# Designing a minibinder against the ribonuclease P protein component

Target: MRYGIGNHQRLRKPAEFRRVYDGRVRAGDDRLLVFGLPNDSSVTRFGLSVSRKHGNSVTRSQIKRRLREGFRLTQHELPVGWDLILIPRQGVIANTAEYAKSIRKLAAKLPRKI

Starting binder: MKKKRKYYFDYQNELKELEKIEERIKKAKKGDLKSIKMELRNLEDWADVAYEDFKVSKRVYREFEARLKEVFRKYEKVVRRLEQ

Here is the predicted structure of the unmutated complex.
Amino acid sequence: MRYGIGNHQRLRKPAEFRRVYDGRVRAGDDRLLVFGLPNDSSVTRFGLSVSRKHGNSVTRSQIKRRLREGFRLTQHELPVGWDLILIPRQGVIANTAEYAKSIRKLAAKLPRKI
Amino acid sequence: MKKKRKYYFDYQNELKELEKIEERIKKAKKGDLKSIKMELRNLEDWADVAYEDFKVSKRVYREFEARLKEVFRKYEKVVRRLEQ
Repeated sequence: MRYGIGNHQRLRKPAEFRRVYDGRVRAGDDRLLVFGLPNDSSVTRFGLSVSRKHGNSVTRSQIKRRLREGFRLTQHELPVGWDLILIPRQGVIANTAEYAKSIRKLAAKLPRKI
Repeated sequence: MKKKRKYYFDYQNELKELEKIEERIKKAKKGDLKSIKMELRNLEDWADVAYEDFKVSKRVYREFEARLKEVFRKYEKVVRRLEQ
């Protein structure tokens, strides 16, 4: 079943991002900062926040693609029913596997912080 | 007429968090340095995306960034002192 790539697993609307950010639950490492908050479903969703300080549009698109793929590769290992926001560190070069490792590790920390 | 609010976010909770980090810097031991740096970087990255996502005024963002930079400089002085 192709579940984790569908549009229903993406945060897109500003209000969705605001809700998660306002919860102030976050964890970070050298590659990534992750915010998260439980949602009212059994589906874990993700949003991407990549600032203009990360580079030009080509660079930002590459980072977004690696983060999306990192989420896809780890989705079954993440806490169930969470909205996550993935924020890459500025000035850090990471590949998909490295982002996947960070997503797995950091998302697992979030339930302990609520 | 009252000015209509254009900006939702003003970093007030983040400023309080930054003040707590500043106090930790004053008391920091060598073993504290990594976690303090992580918290400062969390606030830095958060502030940048909040500026874009929540339409923070340029003035408010620059004031927060200046305060954050000041605390980073205090952190760096402590790092130099403890790591020699």

All structures and binding effects here are computed predictions, not measurements.

## Around the target's arginines

Problem 1. Are the binder replacements Y8K and R41Q likely to hurt the interaction?

Solution. No, predicted binding stays about the same. Loop residue 8 loses a marginal contact with target R18. On helix 2, Q41 gives up packing and a backbone hydrogen bond with target R89 but removes a nearby like charge, while binder E17 and E39 gain salt bridges to target R24 and R26. These effects may cancel. Only improvements carry forward, so the start remains the working design.

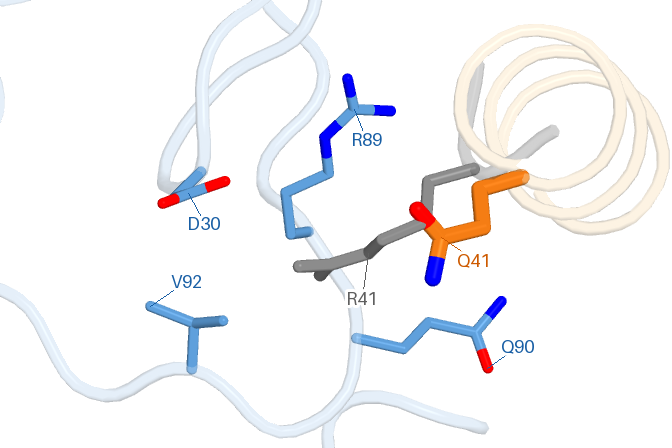
R41Q near target R89 and Q90, with the old side chain gray, the new one orange and target residues blue. These views use one predicted model apiece and draw its polar contacts as dashes; the text counts only contacts that most of the models share.

Problem 2. In which direction do F9Y and L43R push predicted binding?

Solution. Downward. Binder F9 and L43 only graze target R24 and R26, yet the variant has no reliable placement. Another arginine near target R26 may be repelled, though neither replacement is tested alone.

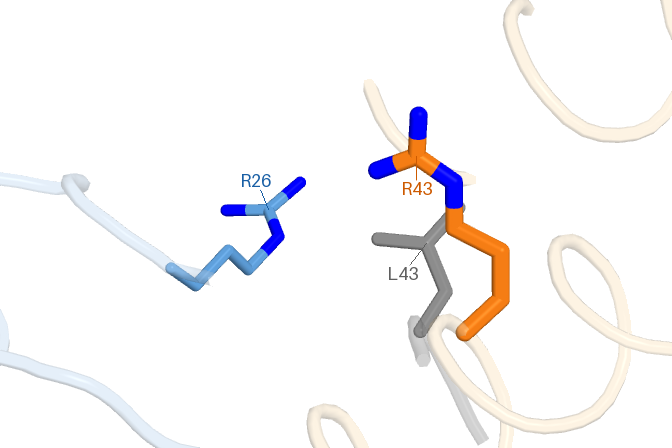
L43R beside target R26.

Problem 3. Label N42E with E65D as a predicted gain, loss or neutral for binding.

Solution. Loss. Binder N42 lies against target L33 and hydrogen-bonds to target R89, while E65 on helix 3 pairs with target K53. The variant's position is uncertain; charge beside a leucine or a shorter acid could be responsible.

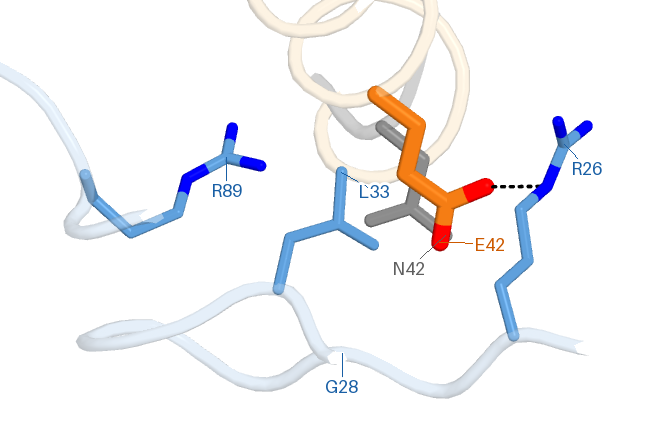
N42E near target L33 and R89.

Problem 4. Is E14A likely to hurt the interaction?

Solution. Yes, it is predicted to. Alanine cannot keep the salt bridge from helix 1 to target R24, and no convincing complex forms, suggesting that this pair helps anchor the binder.

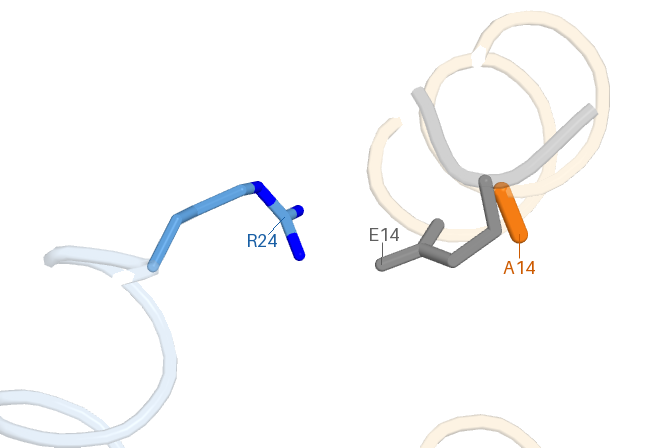
E14A, laid onto the earlier design's pose, beside target R24.

## Helix 2 across the target's strands and loops

Problem 5. Which way does V49Y push predicted binding?

Solution. Downward. Binder V49 nestles against target strand residues S49 and I87. Tyrosine may be too bulky there, which would explain why the variant finds no clear docking position.

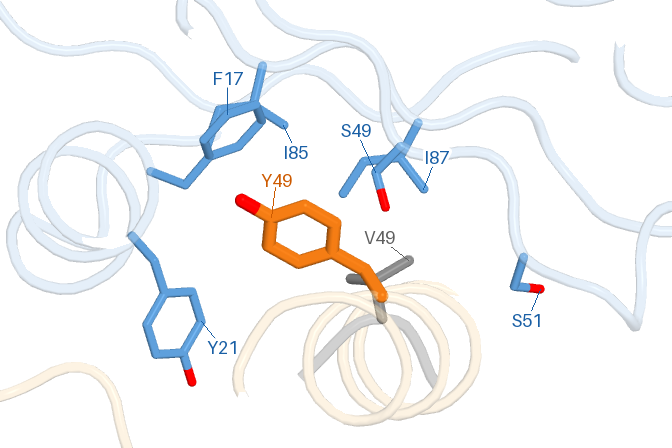
V49Y among target Y21, S49 and I87.

Problem 6. Classify N42E with V49I as gain, loss or neutral.

Solution. A predicted loss. Both replacements alter binder residues resting on the target's strands, at L33 and at S49 and I87, and the complex becomes uncertain. This trial cannot apportion blame.

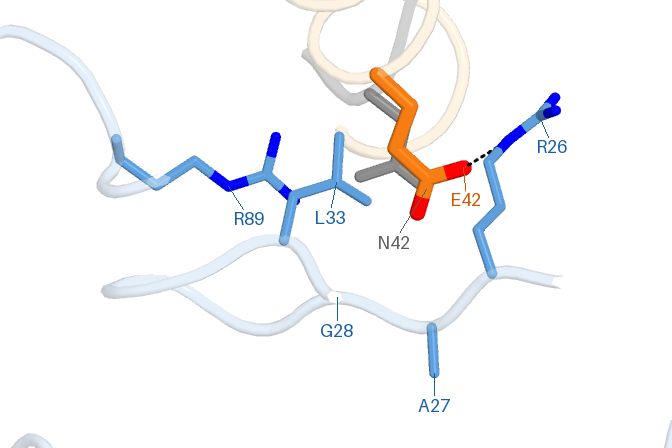
N42E with target R26, L33 and R89.

Problem 7. Would D45N be expected to harm binding?

Solution. Yes, it probably does. Binder D45 packs against target R89 and forms a salt bridge with it. Asparagine is similar in size but neutral, so the failure to dock reliably points to the missing charge.

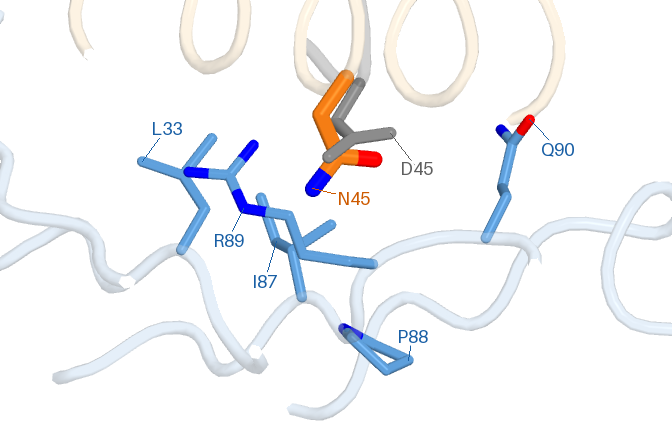
D45N near target R89 and Q90.

Problem 8. In which direction do Y8R and R41E move modelled binding?

Solution. Downward. Residue 8 brings positive charge near target R18, while residue 41 becomes opposite in charge to target R89. Despite that possible attraction, no dependable arrangement emerges, and the two effects cannot be separated.

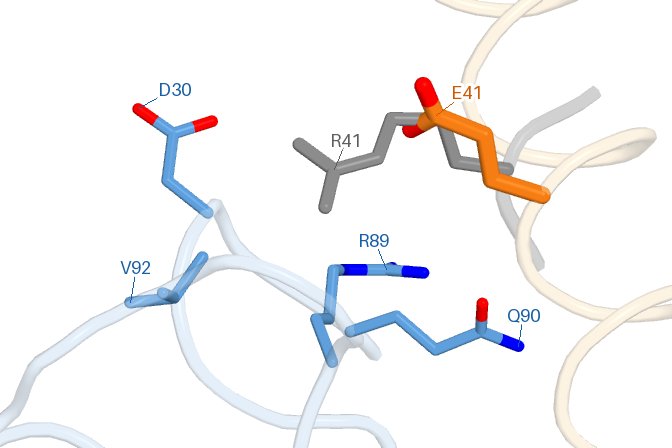
R41E near target D30 and R89.

Problem 9. Label V49I alone as gain, loss or neutral.

Solution. A predicted loss. One extra carbon against target S49 and I87 leaves the binder without a settled position, suggesting a tight fit. This replacement could also account for trial 6.

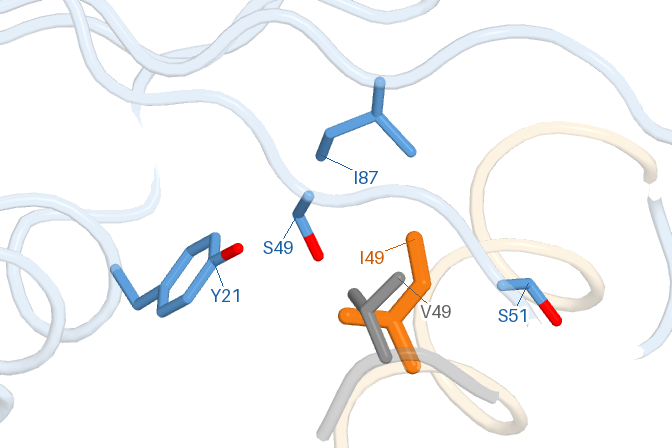
V49I beside target S49, S51 and I87.

Problem 10. Are D45F and W46L likely to weaken the interaction?

Solution. Yes, weaker binding is predicted. The binder loses the acid facing target R89 and the broad ring lying against target Y21 and F35. Either loss might explain its doubtful placement.

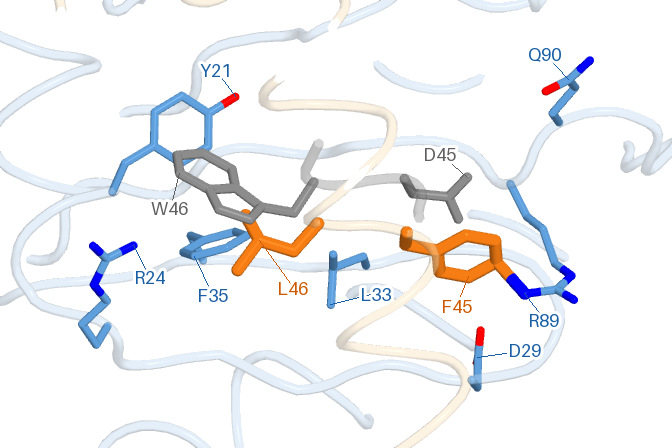
D45F and W46L with target Y21, F35 and R89.

Problem 11. Where do W46E and D53N send predicted binding?

Solution. Downward, with no trustworthy complex. Glutamate is probably a poor partner for the target's aromatic Y21 and F35. Neutralizing binder D53 may also disturb its hydrogen bonds to target Y21 and S49.

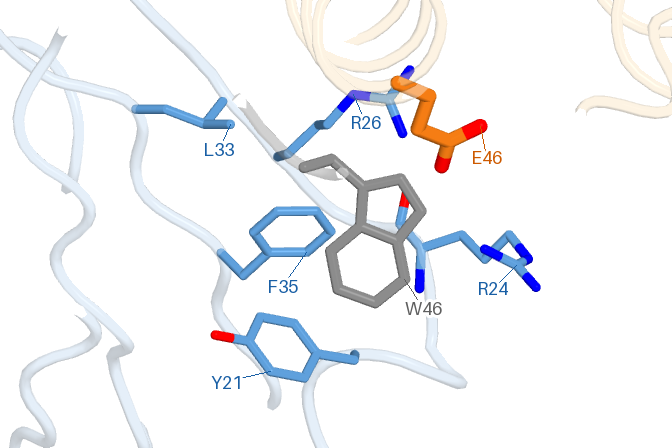
W46E, laid onto the earlier design's pose, near target Y21 and F35.

Problem 12. Is R41I a gain, a loss or neutral?

Solution. A predicted loss. Isoleucine removes the like charge beside target R89, yet docking becomes uncertain. Its branching close to the backbone may suit this helical site poorly.

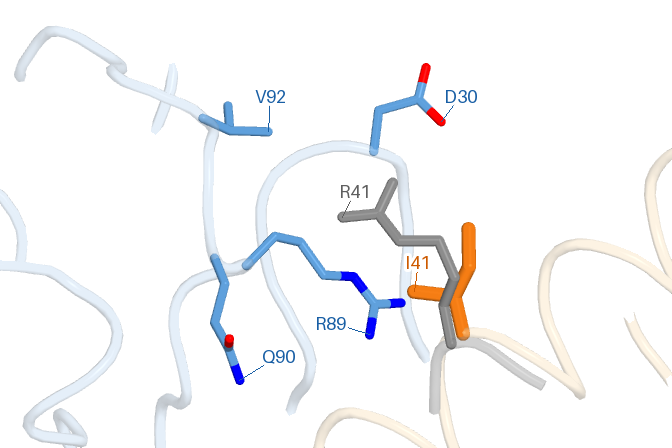
R41I beside target R89 and Q90.

Problem 13. Should E17R and V49H be expected to hurt binding?

Solution. Yes, they likely do. Binder E17 forms a salt bridge with target R26, which arginine would tend to repel, and histidine may crowd target S49 and I87. The variant cannot be placed well enough to tell.

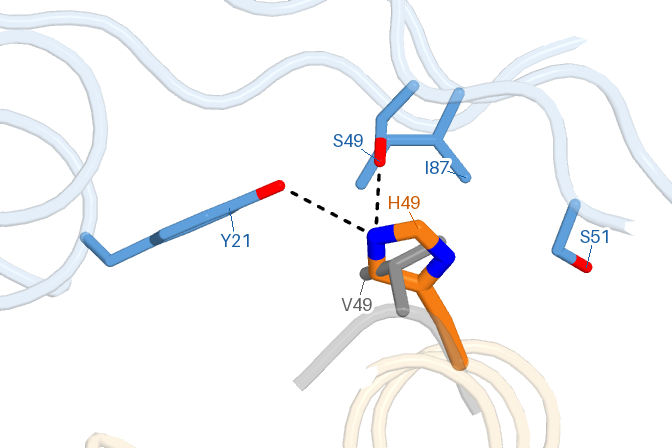
V49H among target Y21, S49 and I87.

Problem 14. In which direction does R41W push computed binding?

Solution. Downward. Binder R41 lies along target R89, and with tryptophan no secure arrangement appears. A large, rigid ring may fit less easily than a flexible chain. The working design is still the starting sequence.

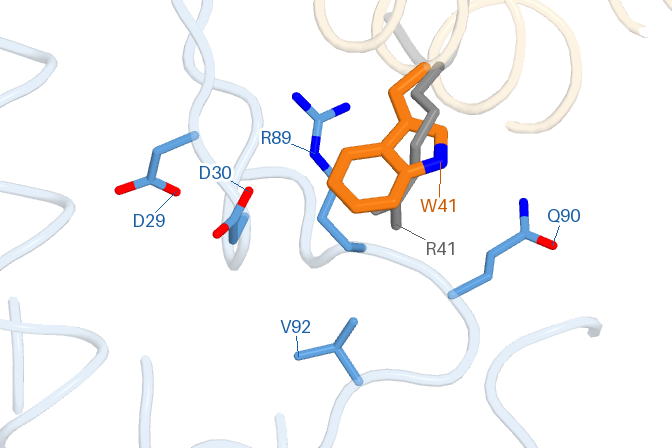
R41W near target D30, R89 and V92.

## The binder's loop and the rim of the interface

Problem 15. Label D10F as gain, loss or neutral.

Solution. A predicted gain. Neither side chain at this loop position touches the target steadily, so direct contacts do not explain the result. D10F enters the working design.

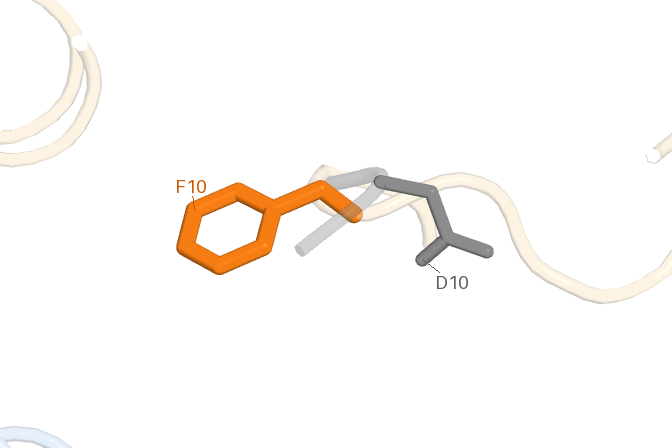
D10F, with no target residue close enough to be drawn.

Problem 16. Are D48N and E52D likely to hurt the interaction?

Solution. No, they are predicted to help. On helix 2, N48 loses the salt bridge to target K53 but still rests against it and hydrogen-bonds to target Q90. The shorter D52 shifts its packing from target S51 to R52, keeping the salt bridge and backbone hydrogen bond to that arginine. Binder F10 now meets target R18, and binder V49 reaches target S51. A closer fit may outweigh the lost charge pair. Both replacements are kept.

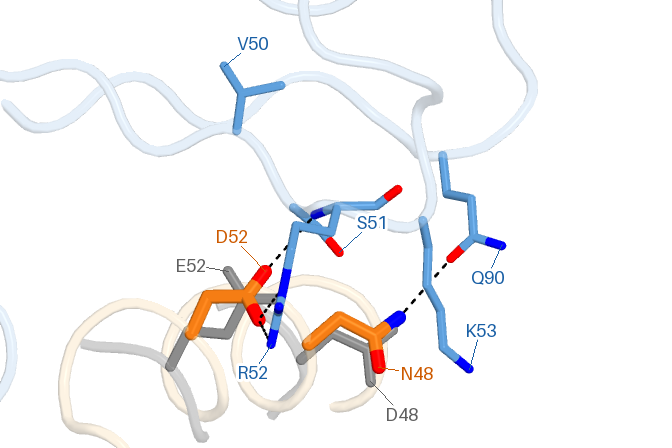
E52D and D48N with target S51, R52, K53 and Q90.

Problem 17. Which way do E17Q and D53Q push predicted binding?

Solution. Downward. Binder Q17 makes a hydrogen bond to target R26 in place of a salt bridge. Binder Q53 keeps the bond to target S49, adds one to target Y21 and touches target F17. The added contacts may not repay the loss of negative charge, and neither replacement is kept.

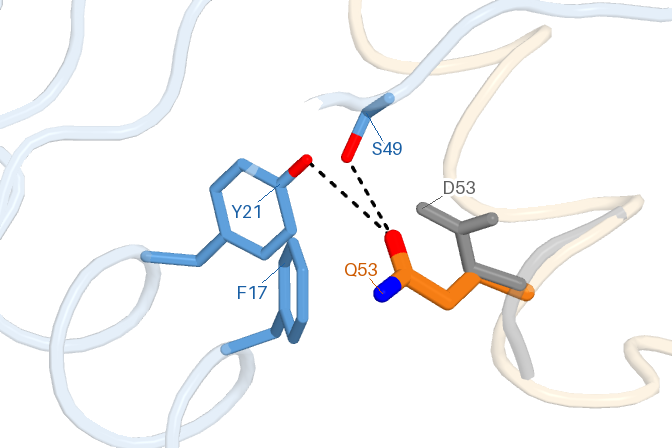
D53Q beside target F17, Y21 and S49.

Problem 18. Classify N13F with M38I as gain, loss or neutral.

Solution. A predicted gain. Residue 13 on helix 1 still lies against target R24, where an aromatic ring may suit the flat, charged group. Residue 38 on helix 2 still covers target G28 and D29. Binder R41 gains a hydrogen bond to the backbone of target Q90, while binder F10 and E17 lose their contacts with target R18 and R26. Both replacements carry forward, their separate contributions unknown.

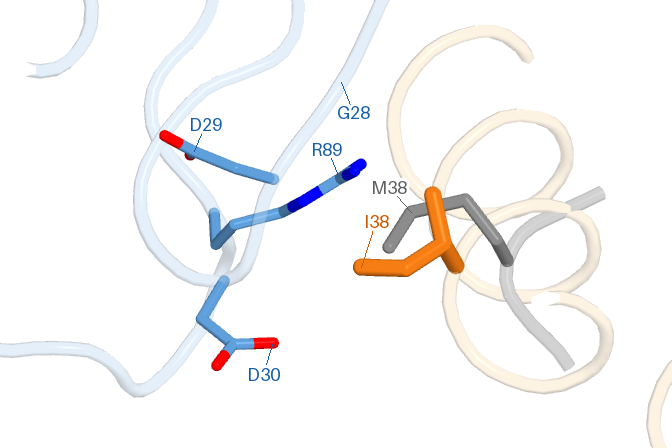
M38I beside target G28 and D29.

Problem 19. Could you say whether R41L and E44N are likely to hurt binding?

Solution. They are actually expected to help. Binder L41 keeps the packing and backbone hydrogen bond with target R89, without the like charge. It loses the bond to target Q90, but N44 now hydrogen-bonds to that residue, which E44 only brushes. Binder K34 also gains a salt bridge to target D30. The replacements may complement each other, and both join the working design.

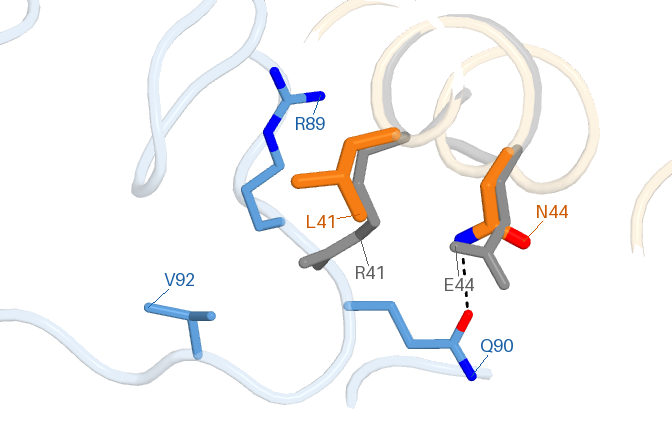
R41L and E44N with target R89, Q90 and V92.

## What this target wants from a binder

The best design carries D10F, N13F, M38I, R41L, E44N, D48N and E52D. Its modelled interface is confident, and its predicted binding is far better than that of the start.

Final binder: MKKKRKYYFFYQFELKELEKIEERIKKAKKGDLKSIKIELLNLNDWANVAYDDFKVSKRVYREFEARLKEVFRKYEKVVRRLEQ

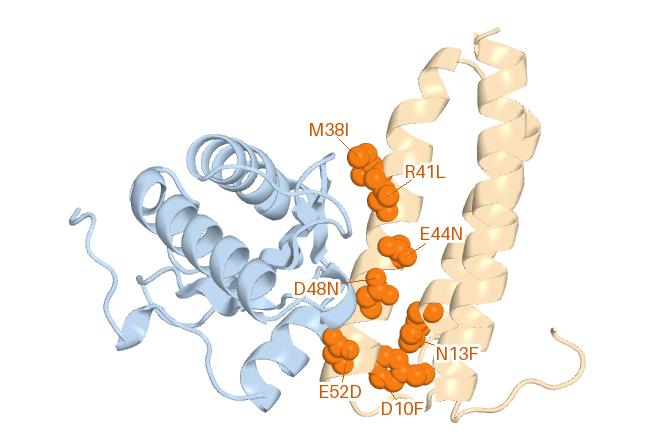
The whole final complex, with the target pale blue, the binder pale orange and side chains that differ from the start as orange spheres.

The predictions favor an interface carried by helix 2, with small V49 against target S49 and I87, aromatic W46 against target Y21 and F35, and acidic D45 at target R89. They also favor keeping acidic E14 on helix 1. Single replacements support E14, D45 and V49, whereas the evidence for W46, polar N42 and the acids E17 and D53 comes from paired changes.

Around this core, the predictions favor hydrophobic F13, I38 and L41 for packing, neutral amides at 44 and 48 for hydrogen bonds to target Q90, and a short acid at 52 beside target R52, all introduced in pairs. F10 is favored for reasons that remain unclear.

They argue against enlarging V49, removing the acids at 14 or 45 and, less certainly, placing arginine near target R26. At binder position 41, hydrophobicity alone appears insufficient: isoleucine and tryptophan lower predicted binding, and leucine is tested only alongside N44 in an already altered design.